Fitting an antibody to a response regulator domain

How does an antibody grip a surface where charged and oily side chains lie side by side? Covering the oily ones is favorable, but covering a charge strips away its water, a cost that a polar partner must repay. This is the problem posed by a largely helical site on our target, a response regulatory domain-containing protein from the Bacteroidota/Chlorobiota group.

The target sequence: MKKLLIVDDEKDYLNSLVVSLRKKFDITFATNYSSALGELQKGVDIALIDIRLVKNDEKNIDGLKILEWIKMNKPEISAFIMSSYTEFSYAEHALNLGAKHFFKKPIDIISLTAILQEKG

The starting antibody Fv: VH: QVQLQQPGAELVKPGASVKLSCKASGYTFIRFPIHWVKQRPGHGLEWIGEIWPRFDNDNYNEKIQKKATLTADKSSSTAFMQLSSLTSEDSAVYYCARLNGAVGLDVWGAGTTVTVSS VL: DILLTQSPAILSVSPGERVSFSCRASQSVDTQLHWYQQRTNGSPRLLIKYATQSVSGIPSRFSGSGSGTDFTLSINSVESEDIANYYCQQHYSHPWTFGSGTKLEIK

In silico complex, binder last:
Amino acid sequence: MKKLLIVDDEKDYLNSLVVSLRKKFDITFATNYSSALGELQKGVDIALIDIRLVKNDEKNIDGLKILEWIKMNKPEISAFIMSSYTEFSYAEHALNLGAKHFFKKPIDIISLTAILQEKG
Amino acid sequence: QVQLQQPGAELVKPGASVKLSCKASGYTFIRFPIHWVKQRPGHGLEWIGEIWPRFDNDNYNEKIQKKATLTADKSSSTAFMQLSSLTSEDSAVYYCARLNGAVGLDVWGAGTTVTVSS
Amino acid sequence: DILLTQSPAILSVSPGERVSFSCRASQSVDTQLHWYQQRTNGSPRLLIKYATQSVSGIPSRFSGSGSGTDFTLSINSVESEDIANYYCQQHYSHPWTFGSGTKLEIK
């Protein structure tokens, strides 16, 4: 089973993704920028990263910062972005930083699983 | 050699503004954020905020009065902090530091001493 | 804000002694805590990353332990060059905060 890191500060949503995906992936998780980098350095195959990782901070783009770290330091990791917010600049940065897919939340679990398996 | 170069001192009048520079060298400027830290005599270290040059993304300490505006000039590899409406409480040493996300604030400037004199 | 309380404010020891610096967080920061040294008239210098991890170029006499809310920096045999202020810093959440510092003095 491929190892999947999920990064999201919303713990209830994070837990729901873990339950939905644990039969297909070996899951680890993080809730912020710093802990995500810690997990990435331990080694993962796939990363699914929420853009906003700080509650009540509309400008927060820590997920894109993690994506940049992956491109620079561990480009073999298949990176995916998710977000409740779909401003044009987020999509532009994600594509330029090599994200394989951008998911708008709420995410259909069947579609998510299929895309992670095919492109991950 | 990775370095952050700051001017040593700035003398400013109360109510004025000052723009502090932090010139990066020895690494790819846009790949790392710059953080700013204030140190008043006898008051330890206070985080002001950060600027991410690649994203033009700035974030600030919400628990202190906003005095700072953080910017970056990619063409000169220089980060800036503008401090406005200065008072004597703004007299301090201001450091810039590079965040290496896997490490921490691994490179610091020498600091700029801002003196607000009446 | 996550308050970091450092104790004691001043440590006074003889060369060669083992010393420990305490940092307590007002809420869990997991391992997202760094330690810095600042000598008189110097810039802060990163000593220990992620609570316990060594930093390249830092003498092996420095070590860190702890997670959650209670953290310790240790010097296993103090040298005269270790005279400085020591700060903990959490990077778990914004705003990032530093402890009030502990000053190390040599008797």

Every structure here is computed, and every effect comes from a prediction of the interface, with nothing measured. H: and L: mark the antibody's heavy and light chains, each numbered sequentially, and target residues have no prefix. Each mutant is built on and compared with the baseline, the best design so far.

What happens if H:R54S, in the loop CDR-H2, is paired with L:Y50D, in CDR-L2? The pair is predicted to impair binding. Both mutations shorten a large side chain, and together they make the antibody more negative. Neither the starting design nor this mutant has a reliable placement on the target, so contacts cannot explain the difference.

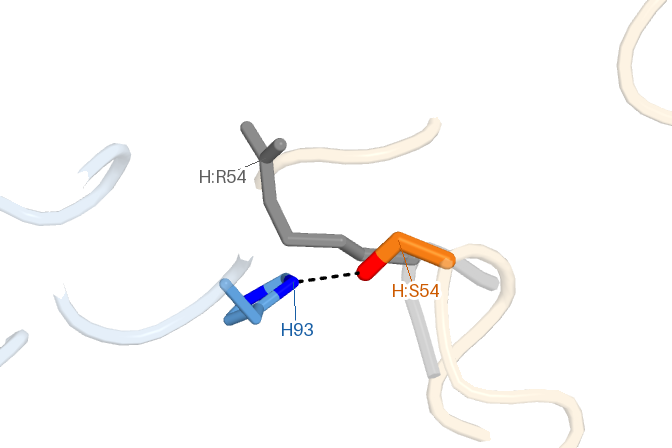
H:R54S near target H93, with the old side chain gray, the new one orange and target residues blue. Each close-up shows one of several predicted models, with close polar atoms joined by dashes; the discussion ignores those that don't recur across predictions.

How does H:N57V, also in CDR-H2, fare alone? The modelled interaction gets weaker. A hydrogen-bonding amide gives way to a branched hydrocarbon, but with both placements uncertain, the cause is unclear.

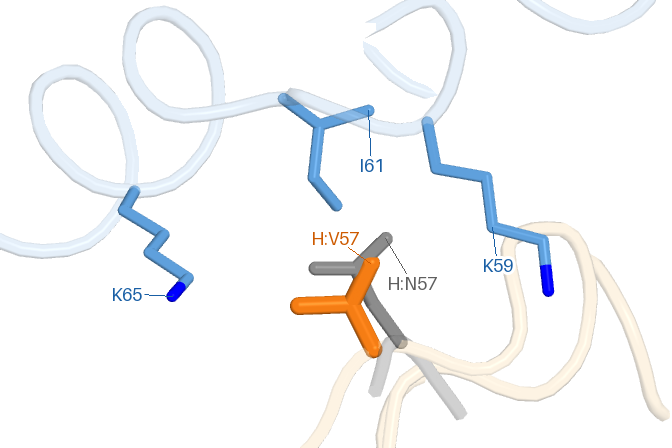
H:N57V with target K59, I61 and K65.

What about H:G101L, in CDR-H3? It is expected to enhance affinity greatly, and it becomes the baseline. The antibody now takes up a well-defined position, with the leucine resting against E68, W69 and M72 on a target helix and its backbone hydrogen-bonded to W69. Glycine has no side chain and leaves a loop flexible, so leucine probably helps both by covering nonpolar surface and by steadying the loop.

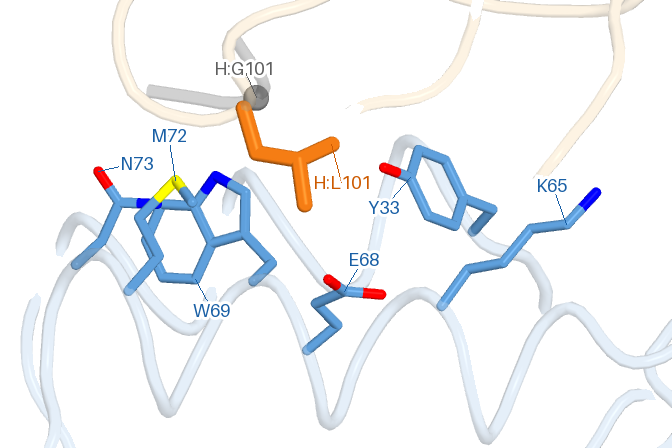
H:G101L with target E68, W69, M72 and N73.

Can the isomer take its place, in H:L101I? Predicted affinity falls sharply. The fit against E68, W69 and M72 gives way to an uncertain placement. Isoleucine is about as hydrophobic as leucine but branches next to the backbone, which suggests that shape matters here as well as oiliness.

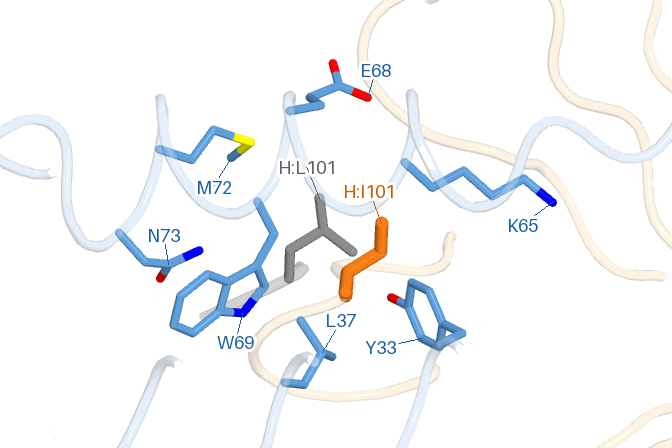
H:L101I with target E68, W69 and M72.

What does H:A102H do, one residue along? It is predicted to impair binding severely. The alanine only grazes M72 and N73, and with histidine there the complex is no longer well defined. There may be too little room for a ring so close to the helix.

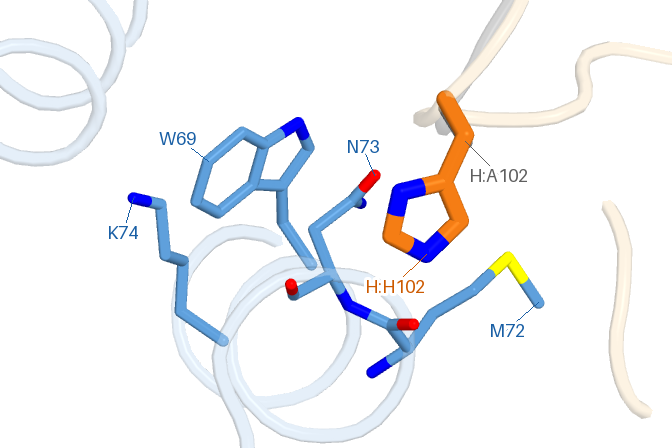
H:A102H with target W69, M72 and N73.

Suppose H:L101K is combined with L:Y50Q? The modelled interaction gets much weaker. The leucine's contacts and the tyrosine's contact with Q41 go, and no dependable arrangement replaces them. Lysine might seem a partner for E68, but it also brings a charge to the nonpolar W69 and M72. Either mutation could be responsible.

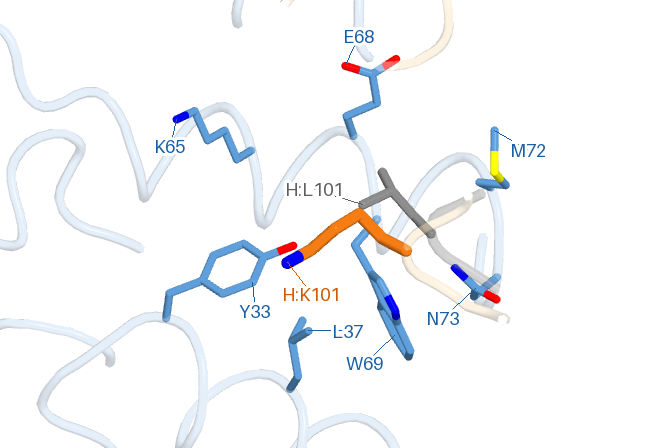
H:L101K with target E68, W69 and M72.

How do H:W52R, H:A102V and L:Y50E work together? They are expected to reduce affinity greatly, and the placement becomes uncertain. In the baseline, the tryptophan lies against K65, whose long hydrocarbon stem suits an aromatic face. Arginine might repel that lysine, but the bulkier valine near M72 and the loss of the tyrosine beside Q41 are also suspects.

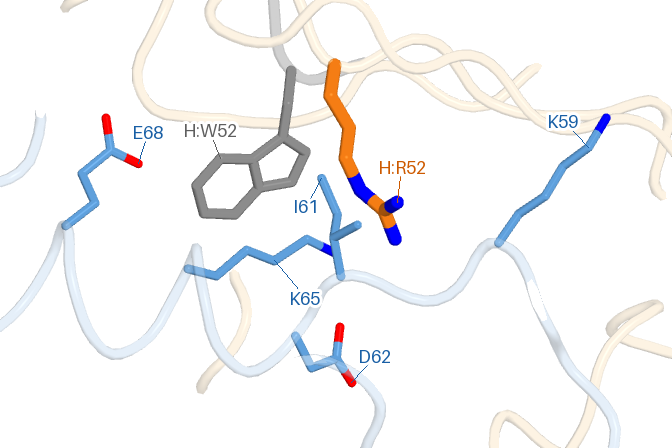
H:W52R with target I61, K65 and E68.

What follows from L:Q53N in CDR-L2 with L:Y92E in CDR-L3? Predicted binding suffers heavily. The glutamine only brushes Q41, whereas the tyrosine sits against S34 and hydrogen-bonds to it through its own backbone. The mutant cannot be placed reliably. Trading the ring for a charge seems the likelier cause, though the two mutations are not tested apart.

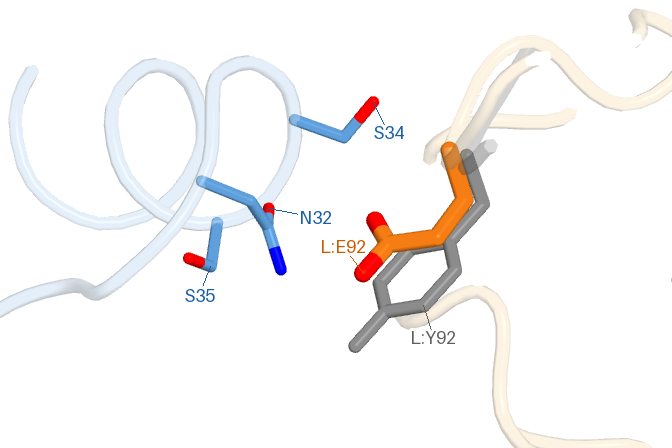
L:Y92E with target N32, S34 and S35.

And H:F55Y in CDR-H2 with L:T31N in CDR-L1? This pair is predicted to improve binding, and both are carried forward. The phenylalanine lies against I61, L64, H93 and L97. Tyrosine keeps I61, L64 and H93, lets go of L97, and adds a hydrogen bond to E68. L:N31 hydrogen-bonds to Q41, where the threonine had no lasting contact.

Elsewhere, H:W52 gains contact with E68, while H:R54 leaves L97 and L:Y50 leaves Q41. Both mutations supply a polar partner to a polar target residue, a plausible source of the gain, but the credit cannot be divided.

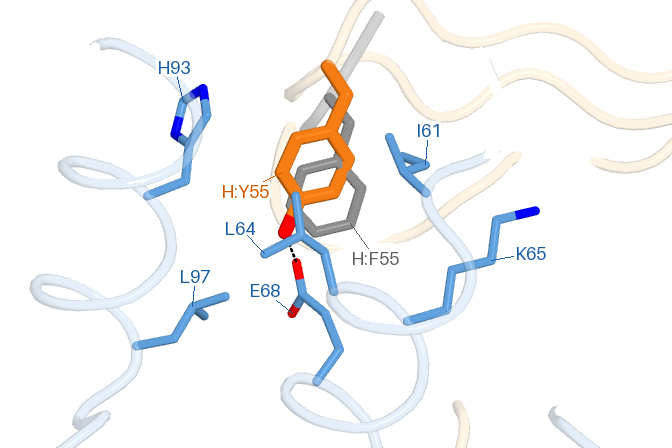
H:F55Y with target I61, L64, E68 and H93.

What about the neighboring CDR-L1 mutation L:Q32L? The modelled interaction gets stronger, and the baseline takes on the leucine. Glutamine hydrogen-bonds to the backbone of S34 and touches L37. Leucine gives up that bond and nestles against both residues. A nonpolar fit beside L37 appears to be worth more than the bond, perhaps because glutamine must shed water to make it.

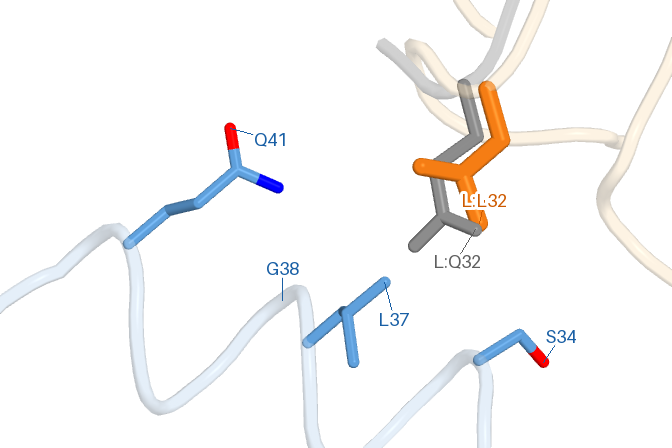
L:Q32L with target S34, L37 and Q41.

What if H:Y55A, H:D58P and H:L101I arrive together? Expected affinity drops steeply, and the complex loses definition. The mutations remove the ring lying against I61, L64, E68 and H93, the aspartate's salt bridge to K59, and the leucine on E68 and W69, whose backbone now bonds to N73. Since H:L101I was very damaging alone, this says little about the other two.

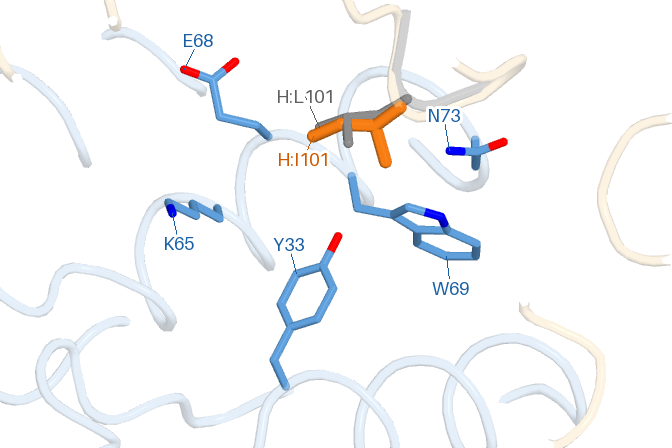
H:L101I with target K65, E68, W69 and N73.

Does L:P95R, in CDR-L3, make a difference? Predicted binding is essentially unchanged, so the baseline stays. Neither proline nor arginine keeps up any contact with the target. The adjacent L:H94 gains a hydrogen bond to D62, a reminder that an extra bond need not bring a net gain.

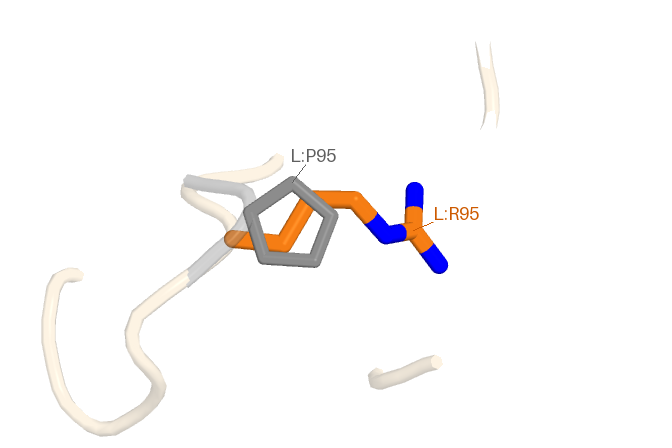
L:P95R, with no target residue close enough to be drawn.

How does CDR-H2 respond to H:W52Q, H:R54H and H:N57W at once? The modelled interaction becomes far weaker, with no trustworthy placement. In the baseline, the tryptophan covers K65 and E68, the arginine forms a salt bridge with E68 and leans on H93, and the asparagine touches I61 and bonds to the backbone of K59. With all of this disturbed, no single mutation can be blamed.

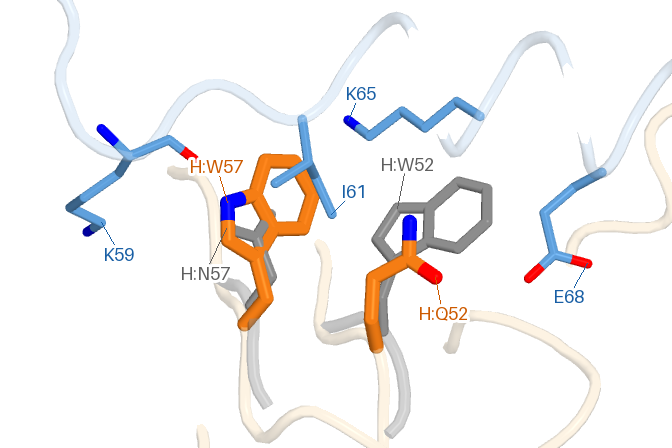
H:N57W and H:W52Q with target K59, I61, K65 and E68.

What does H:N57V do on the present baseline? It is predicted to impair binding greatly, and the placement turns uncertain. Valine could still touch I61, but its side chain cannot hydrogen-bond to the K59 backbone. That loss may matter in this setting, although it need not be the whole explanation.

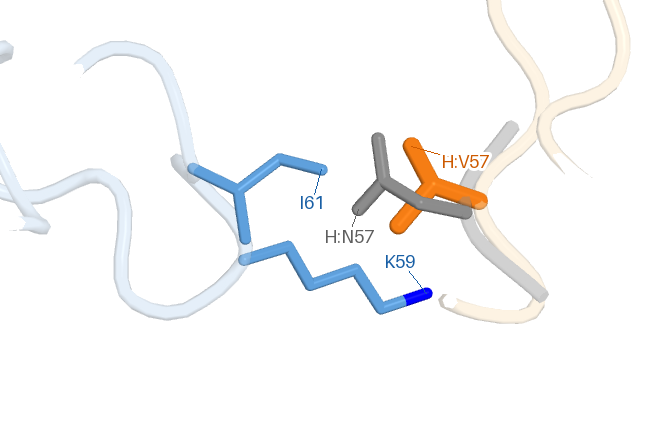
H:N57V with target K59 and I61.

Does the picture change when H:N57V is joined by H:V103T in CDR-H3? Affinity is again expected to fall far below the baseline's, and the complex remains poorly defined. H:V103 has no persistent target contact, and giving that position a hydroxyl does not offset the mutation beside K59 and I61.

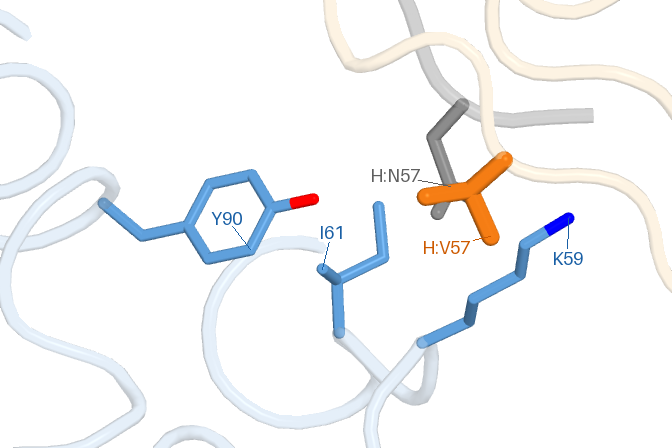
H:N57V with target K59, I61 and Y90.

What comes of L:D30S, L:N31T and L:L32F, all in CDR-L1? Together they are expected to reduce affinity. Serine loses the aspartate's faint touch on S34, while threonine keeps a hydrogen bond to Q41. Phenylalanine lies against L37 and Q41 instead of S34 and L37. The loop may fit less well around S34, though the mutations are not separated.

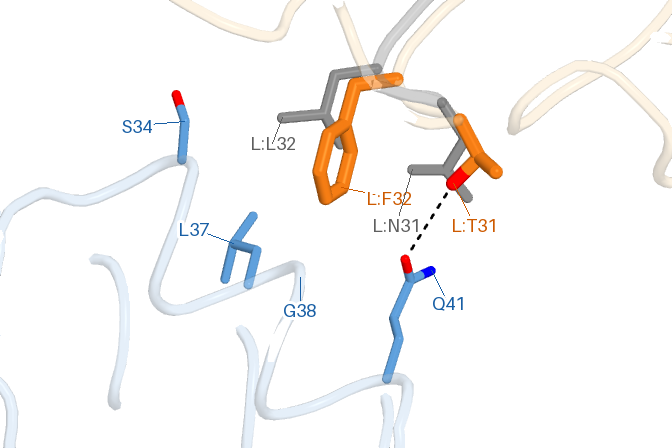
L:L32F and L:N31T with target S34, L37 and Q41.

And H:N57V alongside L:H91F and L:P95R, both in CDR-L3? The combination is predicted to improve binding, and all three join the baseline. Valine keeps contact with I61 without the bond to K59, and H:D58 loses its salt bridge to that lysine. L:F91 skims L37 where histidine skimmed Y33. L:R95 still has no lasting contact, but L:H94 now rests against D62 and hydrogen-bonds to it.

The contacts do not fully explain this result. H:N57V alone was harmful and L:P95R alone was neutral, while L:H91F is never tested by itself. The mutations may depend on one another, and the bond to K59 is evidently dispensable in this context.

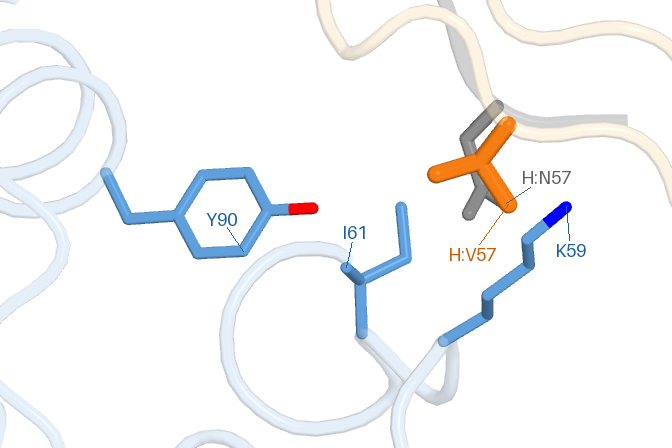
H:N57V with target K59, I61 and Y90.

This mutant is the best design of the run, with a confidently modelled interface and far stronger predicted binding than the start. It carries H:F55Y, H:N57V, H:G101L, L:T31N, L:Q32L, L:H91F and L:P95R.

Its sequence: VH: QVQLQQPGAELVKPGASVKLSCKASGYTFIRFPIHWVKQRPGHGLEWIGEIWPRYDVDNYNEKIQKKATLTADKSSSTAFMQLSSLTSEDSAVYYCARLNLAVGLDVWGAGTTVTVSS VL: DILLTQSPAILSVSPGERVSFSCRASQSVDNLLHWYQQRTNGSPRLLIKYATQSVSGIPSRFSGSGSGTDFTLSINSVESEDIANYYCQQFYSHRWTFGSGTKLEIK

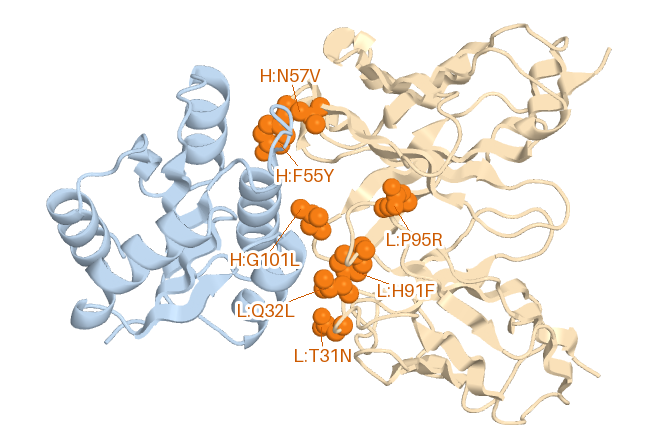
The whole final complex, target pale blue and antibody pale orange, with side chains that differ from the start as orange spheres.

So what does this target want? Above all, the predictions favor leucine at H:101, against E68 and W69, with a small alanine at H:102 beside M72. They also favor leucine at L:32, against S34 and L37. In CDR-H2, the favored design lays the aromatic H:W52 and H:Y55 over I61 and its neighbors, and gives the charges partners: H:E50 for K65, and H:R54 and the H:Y55 hydroxyl for E68. The light chain adds hydrogen bonds from L:N31 to Q41, L:Y50 to W69 and L:H94 to D62, while L:Y92 rests on S34. Most of these supporting residues are never varied alone, so their individual worth is less certain.

The predictions argue against glycine or isoleucine at H:101 and histidine at H:102. More tentatively, they discourage replacing the contacting leucine or aromatic side chains with charged ones. At H:57 they favor keeping asparagine, unless valine comes with L:H91F and L:P95R.